Reading an Interface One Mutation at a Time: A Minibinder Against a SET Domain Methyltransferase

The target is a SET domain-containing protein-lysine N-methyltransferase from Candidatus Aenigmatarchaeota archaeon.

Target sequence: MIFAKLKVRNAAGNQKGVFAAENIENGKKMLDFPGKIVPEEKSNPLDLQISKNTVIRASSKNQIDNFLNHSCDPTACVKKKGEVFYLISIKNIKKGDEITFDYDTTDYDNKEFEFSCSCKSLKCRKMIRGFKYLDARQKKKLSRYLIPYLKRIFENQKK

Starting binder, 72 residues: MQPNVDFSEEIVTLEELEAVIEEYRNKDGILKREDLENGTIKYDYYKDGKLVERLVVKKDGENYVLLHLLFN

Modelled complex:
Amino acid sequence: MIFAKLKVRNAAGNQKGVFAAENIENGKKMLDFPGKIVPEEKSNPLDLQISKNTVIRASSKNQIDNFLNHSCDPTACVKKKGEVFYLISIKNIKKGDEITFDYDTTDYDNKEFEFSCSCKSLKCRKMIRGFKYLDARQKKKLSRYLIPYLKRIFENQKK
Amino acid sequence: MQPNVDFSEEIVTLEELEAVIEEYRNKDGILKREDLENGTIKYDYYKDGKLVERLVVKKDGENYVLLHLLFN
């Protein structure tokens, strides 16, 4: 389901992105992630990881969440409320701004789909490989936005 | 997860997989293989120092899932 006015359009070159079609206040639901549960070992590049062993696969290739890009300085995060995962704004978003989240707040080990990031953040990590490959300082910075299974891993790693 | 990548997915036999990999070895670019901890094999194909294609190979019973990613 989509809970805000959003639009898919070209971001840079032919790369698509999800953009706000209205102003969106901090802390608002924007969409959920409809689809089927697939074992993580069978994942494809567009699947959303929700546990060490499972991903959500979108119902179609044109589902809007498949166009969400990564940023190291994102506008949103993924949160679980009840049994449902939502994309939630983490700052005030102006109409026309891109909706992004940090992929390392959901992916554990993303070496098979790792990529170079050129976001404008001063703290850009350059290579996006999954939570597993973050150092302790990076993990702490992301800790408040971690999907629940990664939050549990993070807390256990602290002892 | 990989942003906005064009990809295809197919089930292939070992023989079919070996033929695909050999095609890339015969191209002008450089194919790099990395065996990942979960048994997945990643092949990165570079042309003029730029990563242009990726093959991700995952065992599927006696066959393999071959994901072919195309980068801009």
């Amino acid at each position: 389901m989509i809970f805000a006015k959003l639009k898919v359009r070209n971001a840079a070159g032919n790369q698509k992105g999800v953009f706000a079609a209205e102003n969106i206040e901090n802390g608002k639901k924007m969409l959920d992630f409809p689809g089927k549960i697939v074992p993580e070992e069978k994942s494809n590049p567009l699947d959303l990881q929700i546990s060490k062993n499972t991903v959500i696969r979108a119902s179609s290739k044109n589902q809007i969440d498949n166009f969400l890009n990564h940023s190291c300085d994102p506008t949103a995060c993924v949160k679980k409320k009840g049994e449902v995962f939502y994309l939630i704004s983490i700052k005030n978003i102006k109409k026309g701004d891109e909706i992004t989240f940090d992929y390392d707040t959901t992916d554990y080990d993303n070496k098979e789909f790792e990529f170079s990031c050129s976001c404008k953040s001063l703290k850009c990590r350059k290579m996006i490989r999954g939570f597993k490959y973050l150092d302790a300082r990076q993990k702490k910075k992301l800790s408040r936005y971690l999907i629940p299974y990664l939050k549990r891993i993070f807390e256990n790693q602290k002892k | 997860m990989q942003p906005n990548v064009d990809f295809s997915e197919e089930i292939v036999t070992l023989e079919e997989l070996e033929a695909v990999i050999e095609e890339y070895r015969n191209k002008d670019g450089i194919l790099k293989r990395e065996d990942l901890e979960n048994g997945t094999i990643k092949y990165d194909y570079y042309k003029d120092g730029k990563l242009v294609e990726r093959l991700v190979v995952k065992k599927d019973g006696e066959n393999y899932v071959l994901l072919h990613l195309l980068f801009n």

Every structure and every binding effect discussed here is computed, not measured, and any of them may be mistaken.

1. Begin near the binder's N-terminus, in the loop that leads into its first strand. Q2 shares a backbone-to-backbone hydrogen bond with the target's P45, and its side chain rests on the target's F115. Now take the mutation Q2L. Suppose someone says it would impair recognition of the target. Is that true? Not according to the prediction: recognition improves, and by a large margin, so Q2L joins the template. L2 keeps the backbone bond to P45 and now lies against both F113 and F115, although the binder's V56 gives up its own contact with F113. The likely reason is polarity: a greasy leucine suits two phenylalanines better than a polar glutamine does.

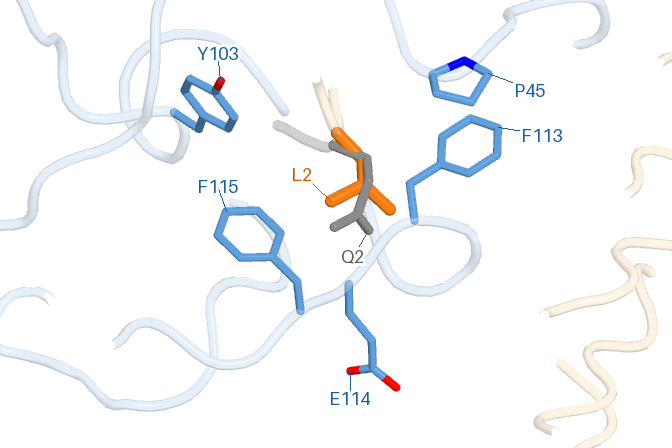
Q2L beside the target's P45, F113 and F115, with the old side chain in gray, the new one in orange and the target's residues in blue. Throughout, dashed lines are the polar contacts of just the one model drawn; only those that persist from model to model count as bonds in the text.

2. Cross to the binder's fourth strand, where K58 forms a salt bridge with the target's E112 and its side chain hydrogen-bonds to the backbone of E41. The mutation is K58R, which keeps the positive charge. Would you say that this variant and the template bind the target about equally? The prediction says no: the variant binds better, and the arginine is carried forward. R58 holds the salt bridge to E112, while its hydrogen bond now goes to the backbone of S43. Nearby, the binder's T40 picks up a hydrogen bond to E112 as well. Arginine's larger charged group can make more hydrogen bonds than lysine's, which may be what helps beside an acid and exposed backbone.

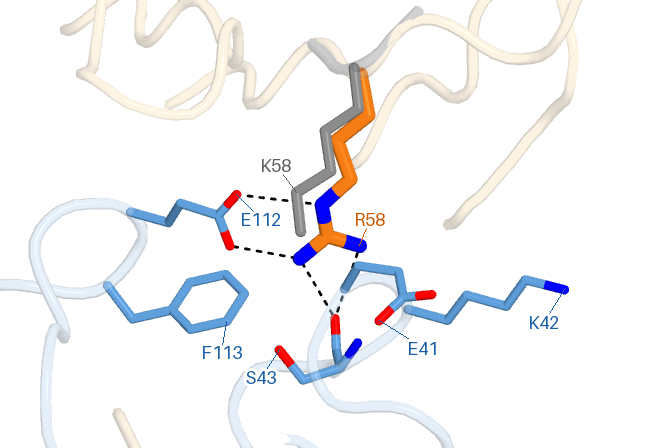
K58R near the target's E41, S43 and E112.

3. Return to the N-terminal loop. P3 sits against the target's Y103, with M1 and L2 just before it. The mutation is P3L, one nonpolar residue for another. What does it do to the binding of the binder? It is predicted to impair it severely, so the template keeps its proline. L3 turns up against the target's Q15 and N69 instead of Y103. The neighbors suffer too: M1 loses its backbone hydrogen bonds to D107 and N110, and L2 loses its contact with F113. Proline is the stiffest residue in a backbone, so one plausible reading is that P3 helps hold this loop in place, and leucine lets it shift.

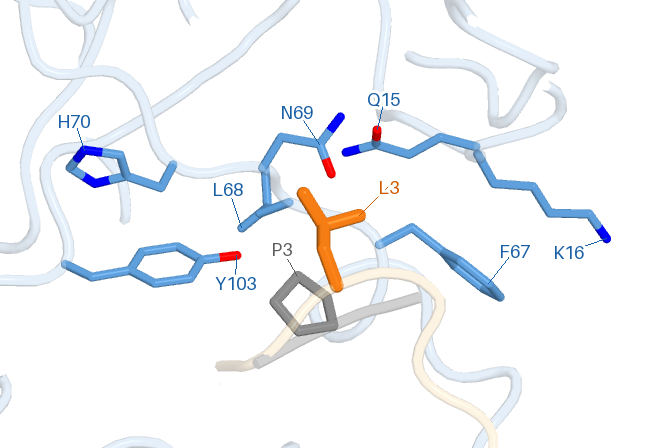
P3L with the target's Q15, N69 and Y103.

4. Next comes F7, at the binder's first strand. Its ring covers the target's N44, P45, L46 and K61, and its backbone hydrogen-bonds to K61. The mutation F7I keeps the side chain greasy but removes the ring. Is binding impaired? Yes, the prediction has it impaired, plainly though not drastically, and F7 stays. I7 still reaches P45 and L46, but its contacts with N44 and K61 are gone, the backbone bond included. Size probably matters here: isoleucine is smaller than phenylalanine and covers less of this patch.

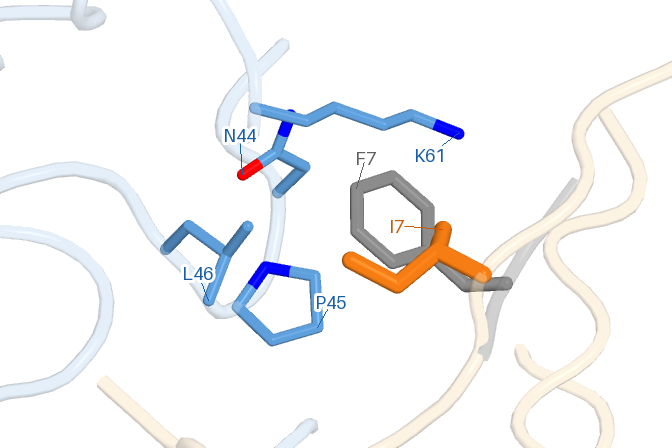
F7I over the target's N44, P45, L46 and K61.

5. On the binder's fifth strand, L69 is packed against the target's P45 and F113. The mutation is L69I, which merely moves a branch in a side chain of the same size. What does that do to the strength of the complex? Nothing notable, by prediction, so the template stays as it is, with L69. I69 touches the same two residues, P45 and F113. A few contacts appear elsewhere, among them a backbone hydrogen bond from the binder's N72 to the target's Q15, yet they bring no clear gain. Leucine and isoleucine are equally greasy, which fits a result this even.

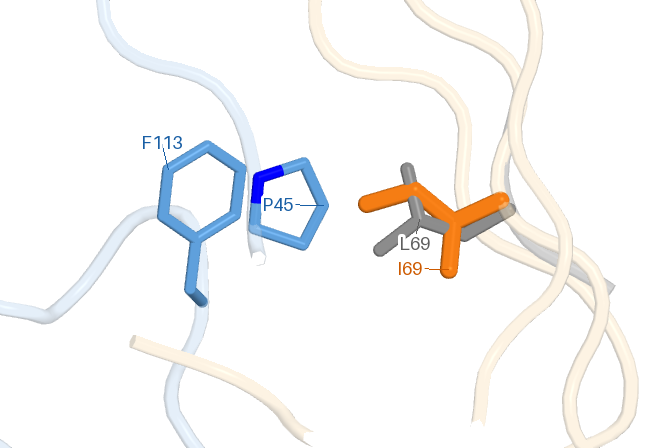
L69I against the target's P45 and F113.

6. Now go to the last residue of the chain, N72, which only brushes the target's Q15. The mutation N72Y puts a large aromatic ring at this loose end. Is it an upgrade over the template? It looks like a sideways move: predicted binding is about the same, and the asparagine remains. Y72 does find something to rest on, the target's N14. But a single contact with a polar residue, out at the end of the chain, probably adds little.

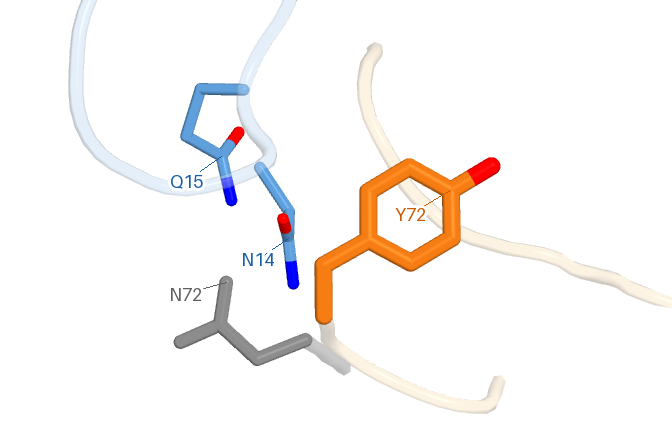
N72Y at the binder's C-terminus, near the target's N14 and Q15.

7. Back to position 2, where the template now has L2, lying on the target's F113 and F115 and bonded through its backbone to P45. The mutation is L2M, a swap to a longer, more flexible nonpolar side chain. Would it impair recognition of the target? No, and it would not help either: recognition is predicted to hold steady, and the leucine stays. M2 keeps every contact that L2 had, and the binder's P3 gains one with F115. This suggests that the two phenylalanines ask for a greasy side chain here, more than for leucine in particular.

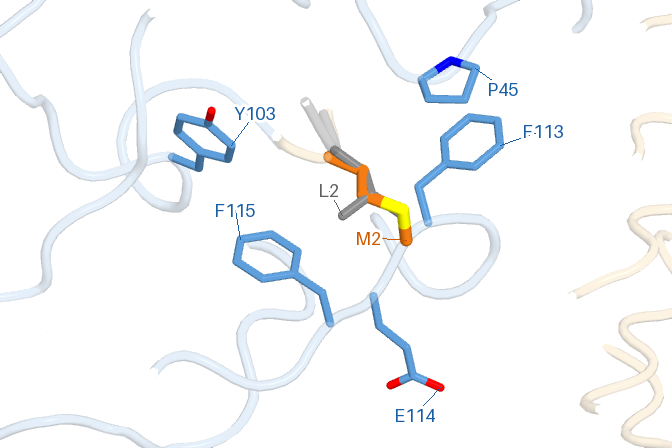
L2M beside the target's P45, F113 and F115.

8. What about the very first residue? M1 lies against the target's Y103, and its backbone hydrogen-bonds to D107 and N110. The mutation is M1Y. True or false: this variant and the template bind about equally? False, if the prediction holds; the variant binds far worse, and M1 is kept. Y1 settles somewhere else, against the target's L46, N66 and F67, with backbone hydrogen bonds to L68 and Y103. It forfeits the bonds to D107 and N110, while the binder's V5 loses P45 and F7 loses K61. Perhaps the bulky ring does not fit where methionine lay, and the chain's end moves to make room.

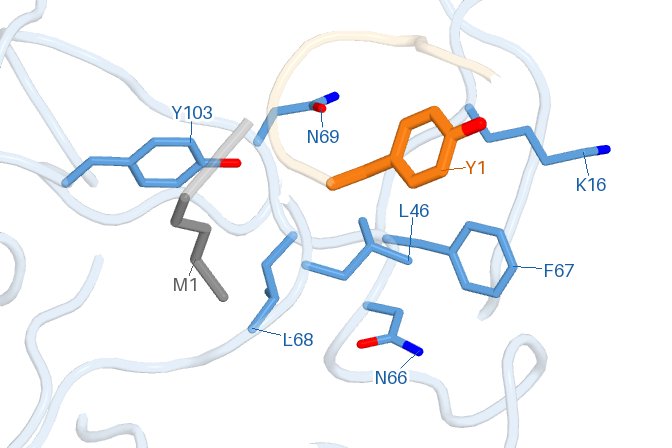
M1Y near the target's L46, N66, F67, L68 and Y103, with the old binder laid onto the new pose.

9. We have seen leucine at position 3. P3 touches Y103 on the target, so consider an aromatic partner for that ring: the mutation P3Y. What happens to binding? It is predicted to be badly impaired, and the proline stays once more. Y3 does not pair with Y103 at all; it lies on F115. M1 loses its contact with Y103 and, just as with leucine, its backbone bonds to D107 and N110. Two quite different side chains now share the same loss, which supports the idea that proline's stiffness helps to position M1.

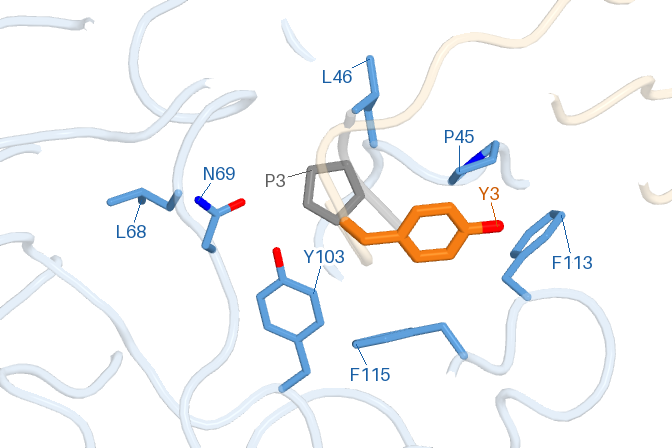
P3Y with the target's Y103 and F115.

10. This step makes two mutations together, T40S and L69I. T40, on the binder's third strand, hydrogen-bonds to the target's E112 and also packs against it; L69 lies on P45 and F113, as before. Is binding impaired by the pair? Not at all: it is predicted to be enhanced, and both mutations enter the template. S40 keeps its hydrogen bond to E112, I69 keeps both of its contacts, and the binder's N38 adds a hydrogen bond to E112, while K42 no longer packs there. Recall that L69I alone, in this same template, changes nothing notable. That points toward T40S, or toward the two acting together, but T40S is never tried by itself. Serine is smaller than threonine and keeps the hydroxyl, which may ease the crowding around E112.

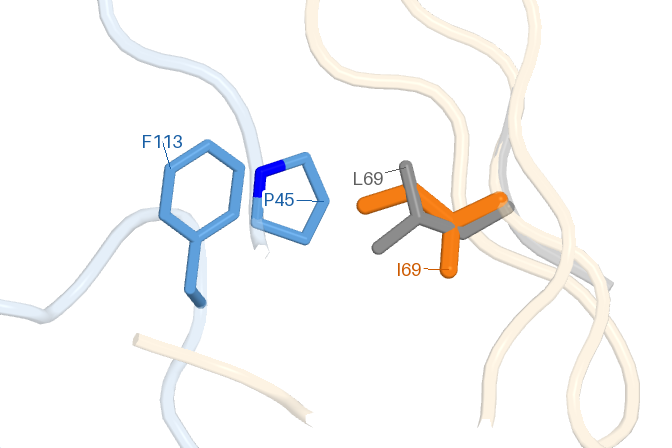
L69I, one of this step's two mutations, against the target's P45 and F113.

11. Another pair: F7T and L36M. F7 covers the target's N44, P45, L46 and K61, while L36, on the binder's second strand, packs on K111 and E112. What do these mutations do to the strength of the complex? They are predicted to weaken it, so neither is kept. T7 holds on to P45 alone, whereas M36 touches the same two residues as L36 did. The pair cannot be separated here, but F7I alone also weakens binding, so the loss of the large ring is a reasonable suspect. Threonine is smaller still, and partly polar.

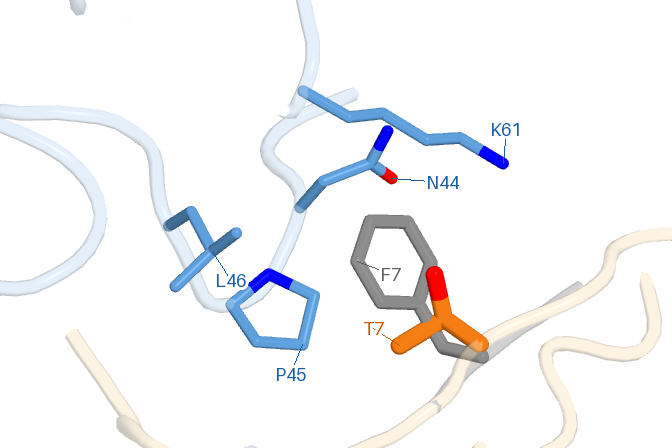
F7T, one of this step's two mutations, near the target's N44, P45, L46 and K61.

12. On the fourth strand, the side chain of R54 hydrogen-bonds to the target's backbone at E112 and E114. The mutation R54L removes both the charge and the hydrogen-bonding group. Is it an upgrade over the template? No, it is a steep downgrade by prediction, and R54 remains. L54 scarcely meets E112. S40 and K42 move into contact with E112, but the binder's N4 loses its hydrogen bond to Q15. The simplest explanation is that leucine's side chain cannot hydrogen-bond, so it leaves those backbone groups without their partner.

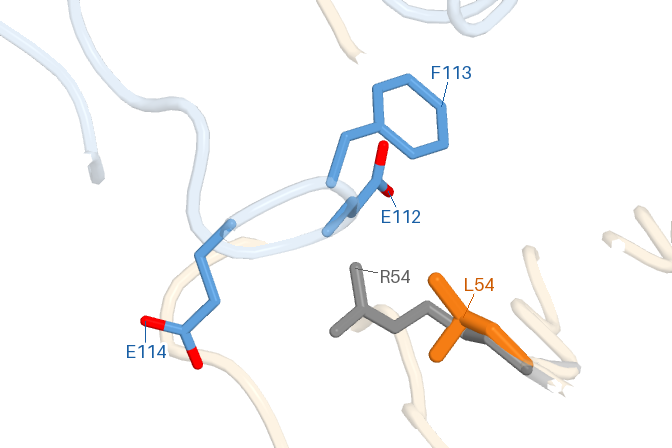
R54L beside the target's E112 and E114.

13. The arginine from the second step, R58, forms a salt bridge with the target's E112 and hydrogen-bonds to the backbone of S43. Try R58T, a short side chain with no charge. Is it true that this would impair recognition? True, and the predicted loss is large, so the arginine stays. T58 makes no steady contact with the target. Lysine and arginine both reach E112 with a positive charge; threonine is probably too short, and has no charge to offer.

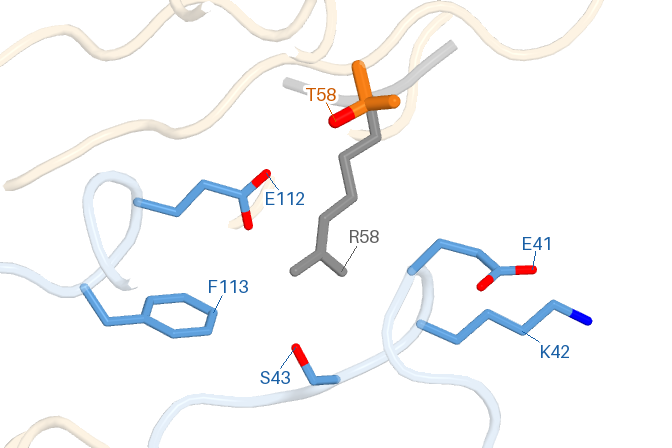
R58T near the target's S43 and E112.

14. Two mutations again, L2H and E37D. L2 packs on F113 and F115 and keeps its backbone bond to P45; E37, in the loop after the second strand, forms a salt bridge with the target's K132 while lying close to the like-charged D109. Do the variant and the template bind about equally? The prediction says not: the variant binds worse, and both old residues stay. Yet H2 retains all of L2's contacts, and D37 retains its salt bridge as well as its acidic neighbor. N4 loses its hydrogen bond to Q15. Histidine is more polar than leucine, which may suit the phenylalanines less, but with two mutations made at once the blame cannot be assigned.

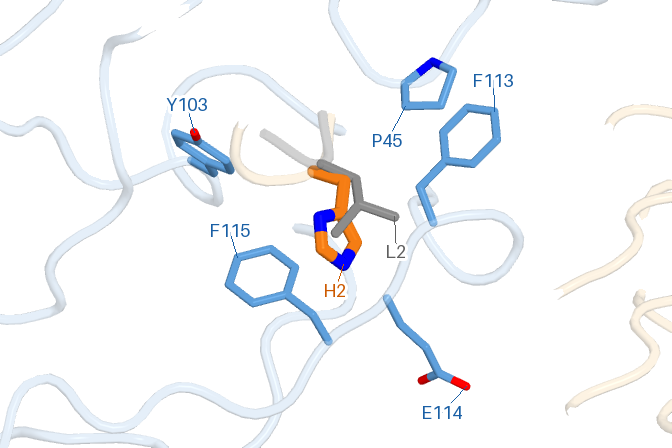
L2H, one of this step's two mutations, beside the target's P45, F113 and F115.

15. N4 has an almost wholly polar role: its side chain hydrogen-bonds to the target's Q15 and N69 and to the backbone of K16. The mutation N4M gives all that up for a greasy chain. What does it do to binding? It is predicted to leave it about unchanged, so the template keeps N4. M4 packs on L46, N66 and F67 instead, and its backbone hydrogen-bonds to Q15. It seems that nonpolar contact roughly pays for the lost hydrogen bonds.

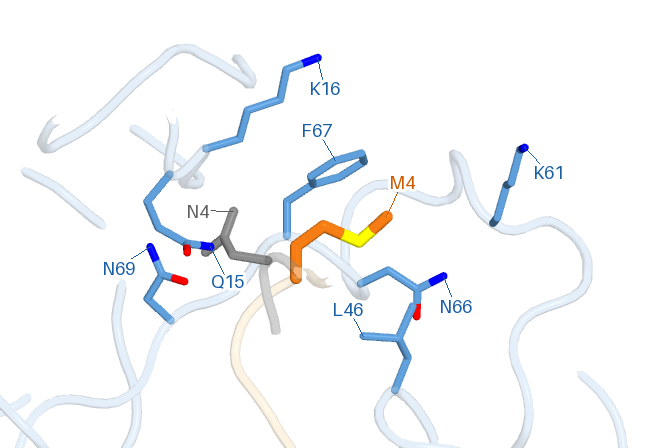
N4M with the target's Q15, L46, N66, F67 and N69.

16. Last, L36M returns, this time with N72D. L36 packs on K111 and E112; N72 just grazes Q15. Is binding impaired by the pair? Yes, and severely, by prediction, so neither is adopted. The contacts do not explain a fall of this size. M36 still packs on K111 and E112, and D72 only grazes N14 and Q15. N4 does lose its hydrogen bond to Q15, but N4M gives up that side-chain bond too, at no clear cost. Neither mutation is tested alone, so the cause stays open.

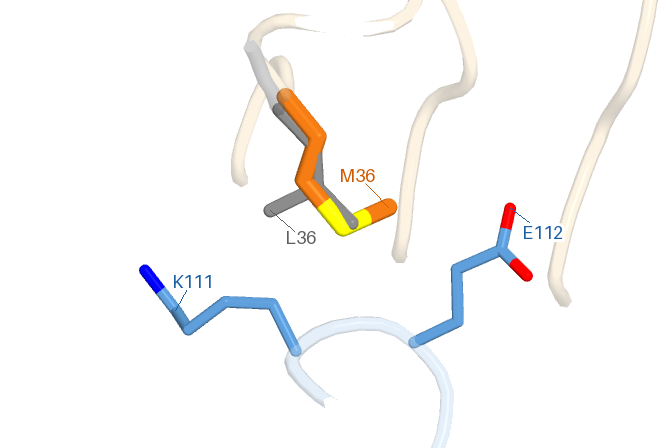
L36M, one of this step's two mutations, against the target's K111 and E112.

The best design overall is therefore the template as it stands after step 10, carrying Q2L, T40S, K58R and L69I. It is predicted to bind far better than the starting binder.

Final binder: MLPNVDFSEEIVTLEELEAVIEEYRNKDGILKREDLENGSIKYDYYKDGKLVERLVVRKDGENYVLLHILFN

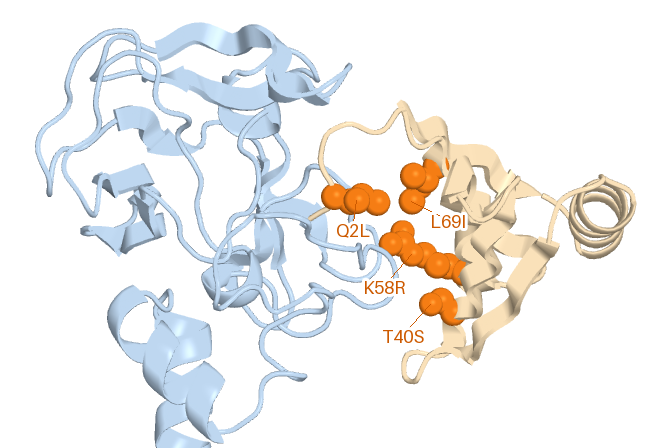
The whole final complex, with the target in pale blue, the binder in pale orange, and the side chains that differ from the start as orange spheres.

So what does this target want from a binder? Around F113 and F115, the predictions favor a nonpolar side chain at position 2, leucine or methionine, over glutamine; histidine is doubtful, having been tried only alongside E37D. Position 69, against P45 and F113, accepts leucine or isoleucine. Over N44, P45, L46 and K61, they favor the full ring of F7, and smaller replacements are best avoided.

The stretch from E112 to E114 wants positive, hydrogen-bonding side chains: arginine at 58, with lysine second, and arginine at 54. Avoid uncharged replacements at both. A small hydroxyl residue at 40 looks useful beside E112, though serine's benefit is seen only together with L69I.

In the N-terminal loop, the predictions favor keeping M1 and P3, since each replacement tried there costs M1's backbone bonds to D107 and N110. Position 4 is more forgiving, taking asparagine or methionine. At the far end, N72Y changes little, while N72D and L36M remain unresolved. The salt bridges from the binder's E34 to K111, E37 to K132 and K42 to E114 are sensible to keep, but no step tests any of them on its own.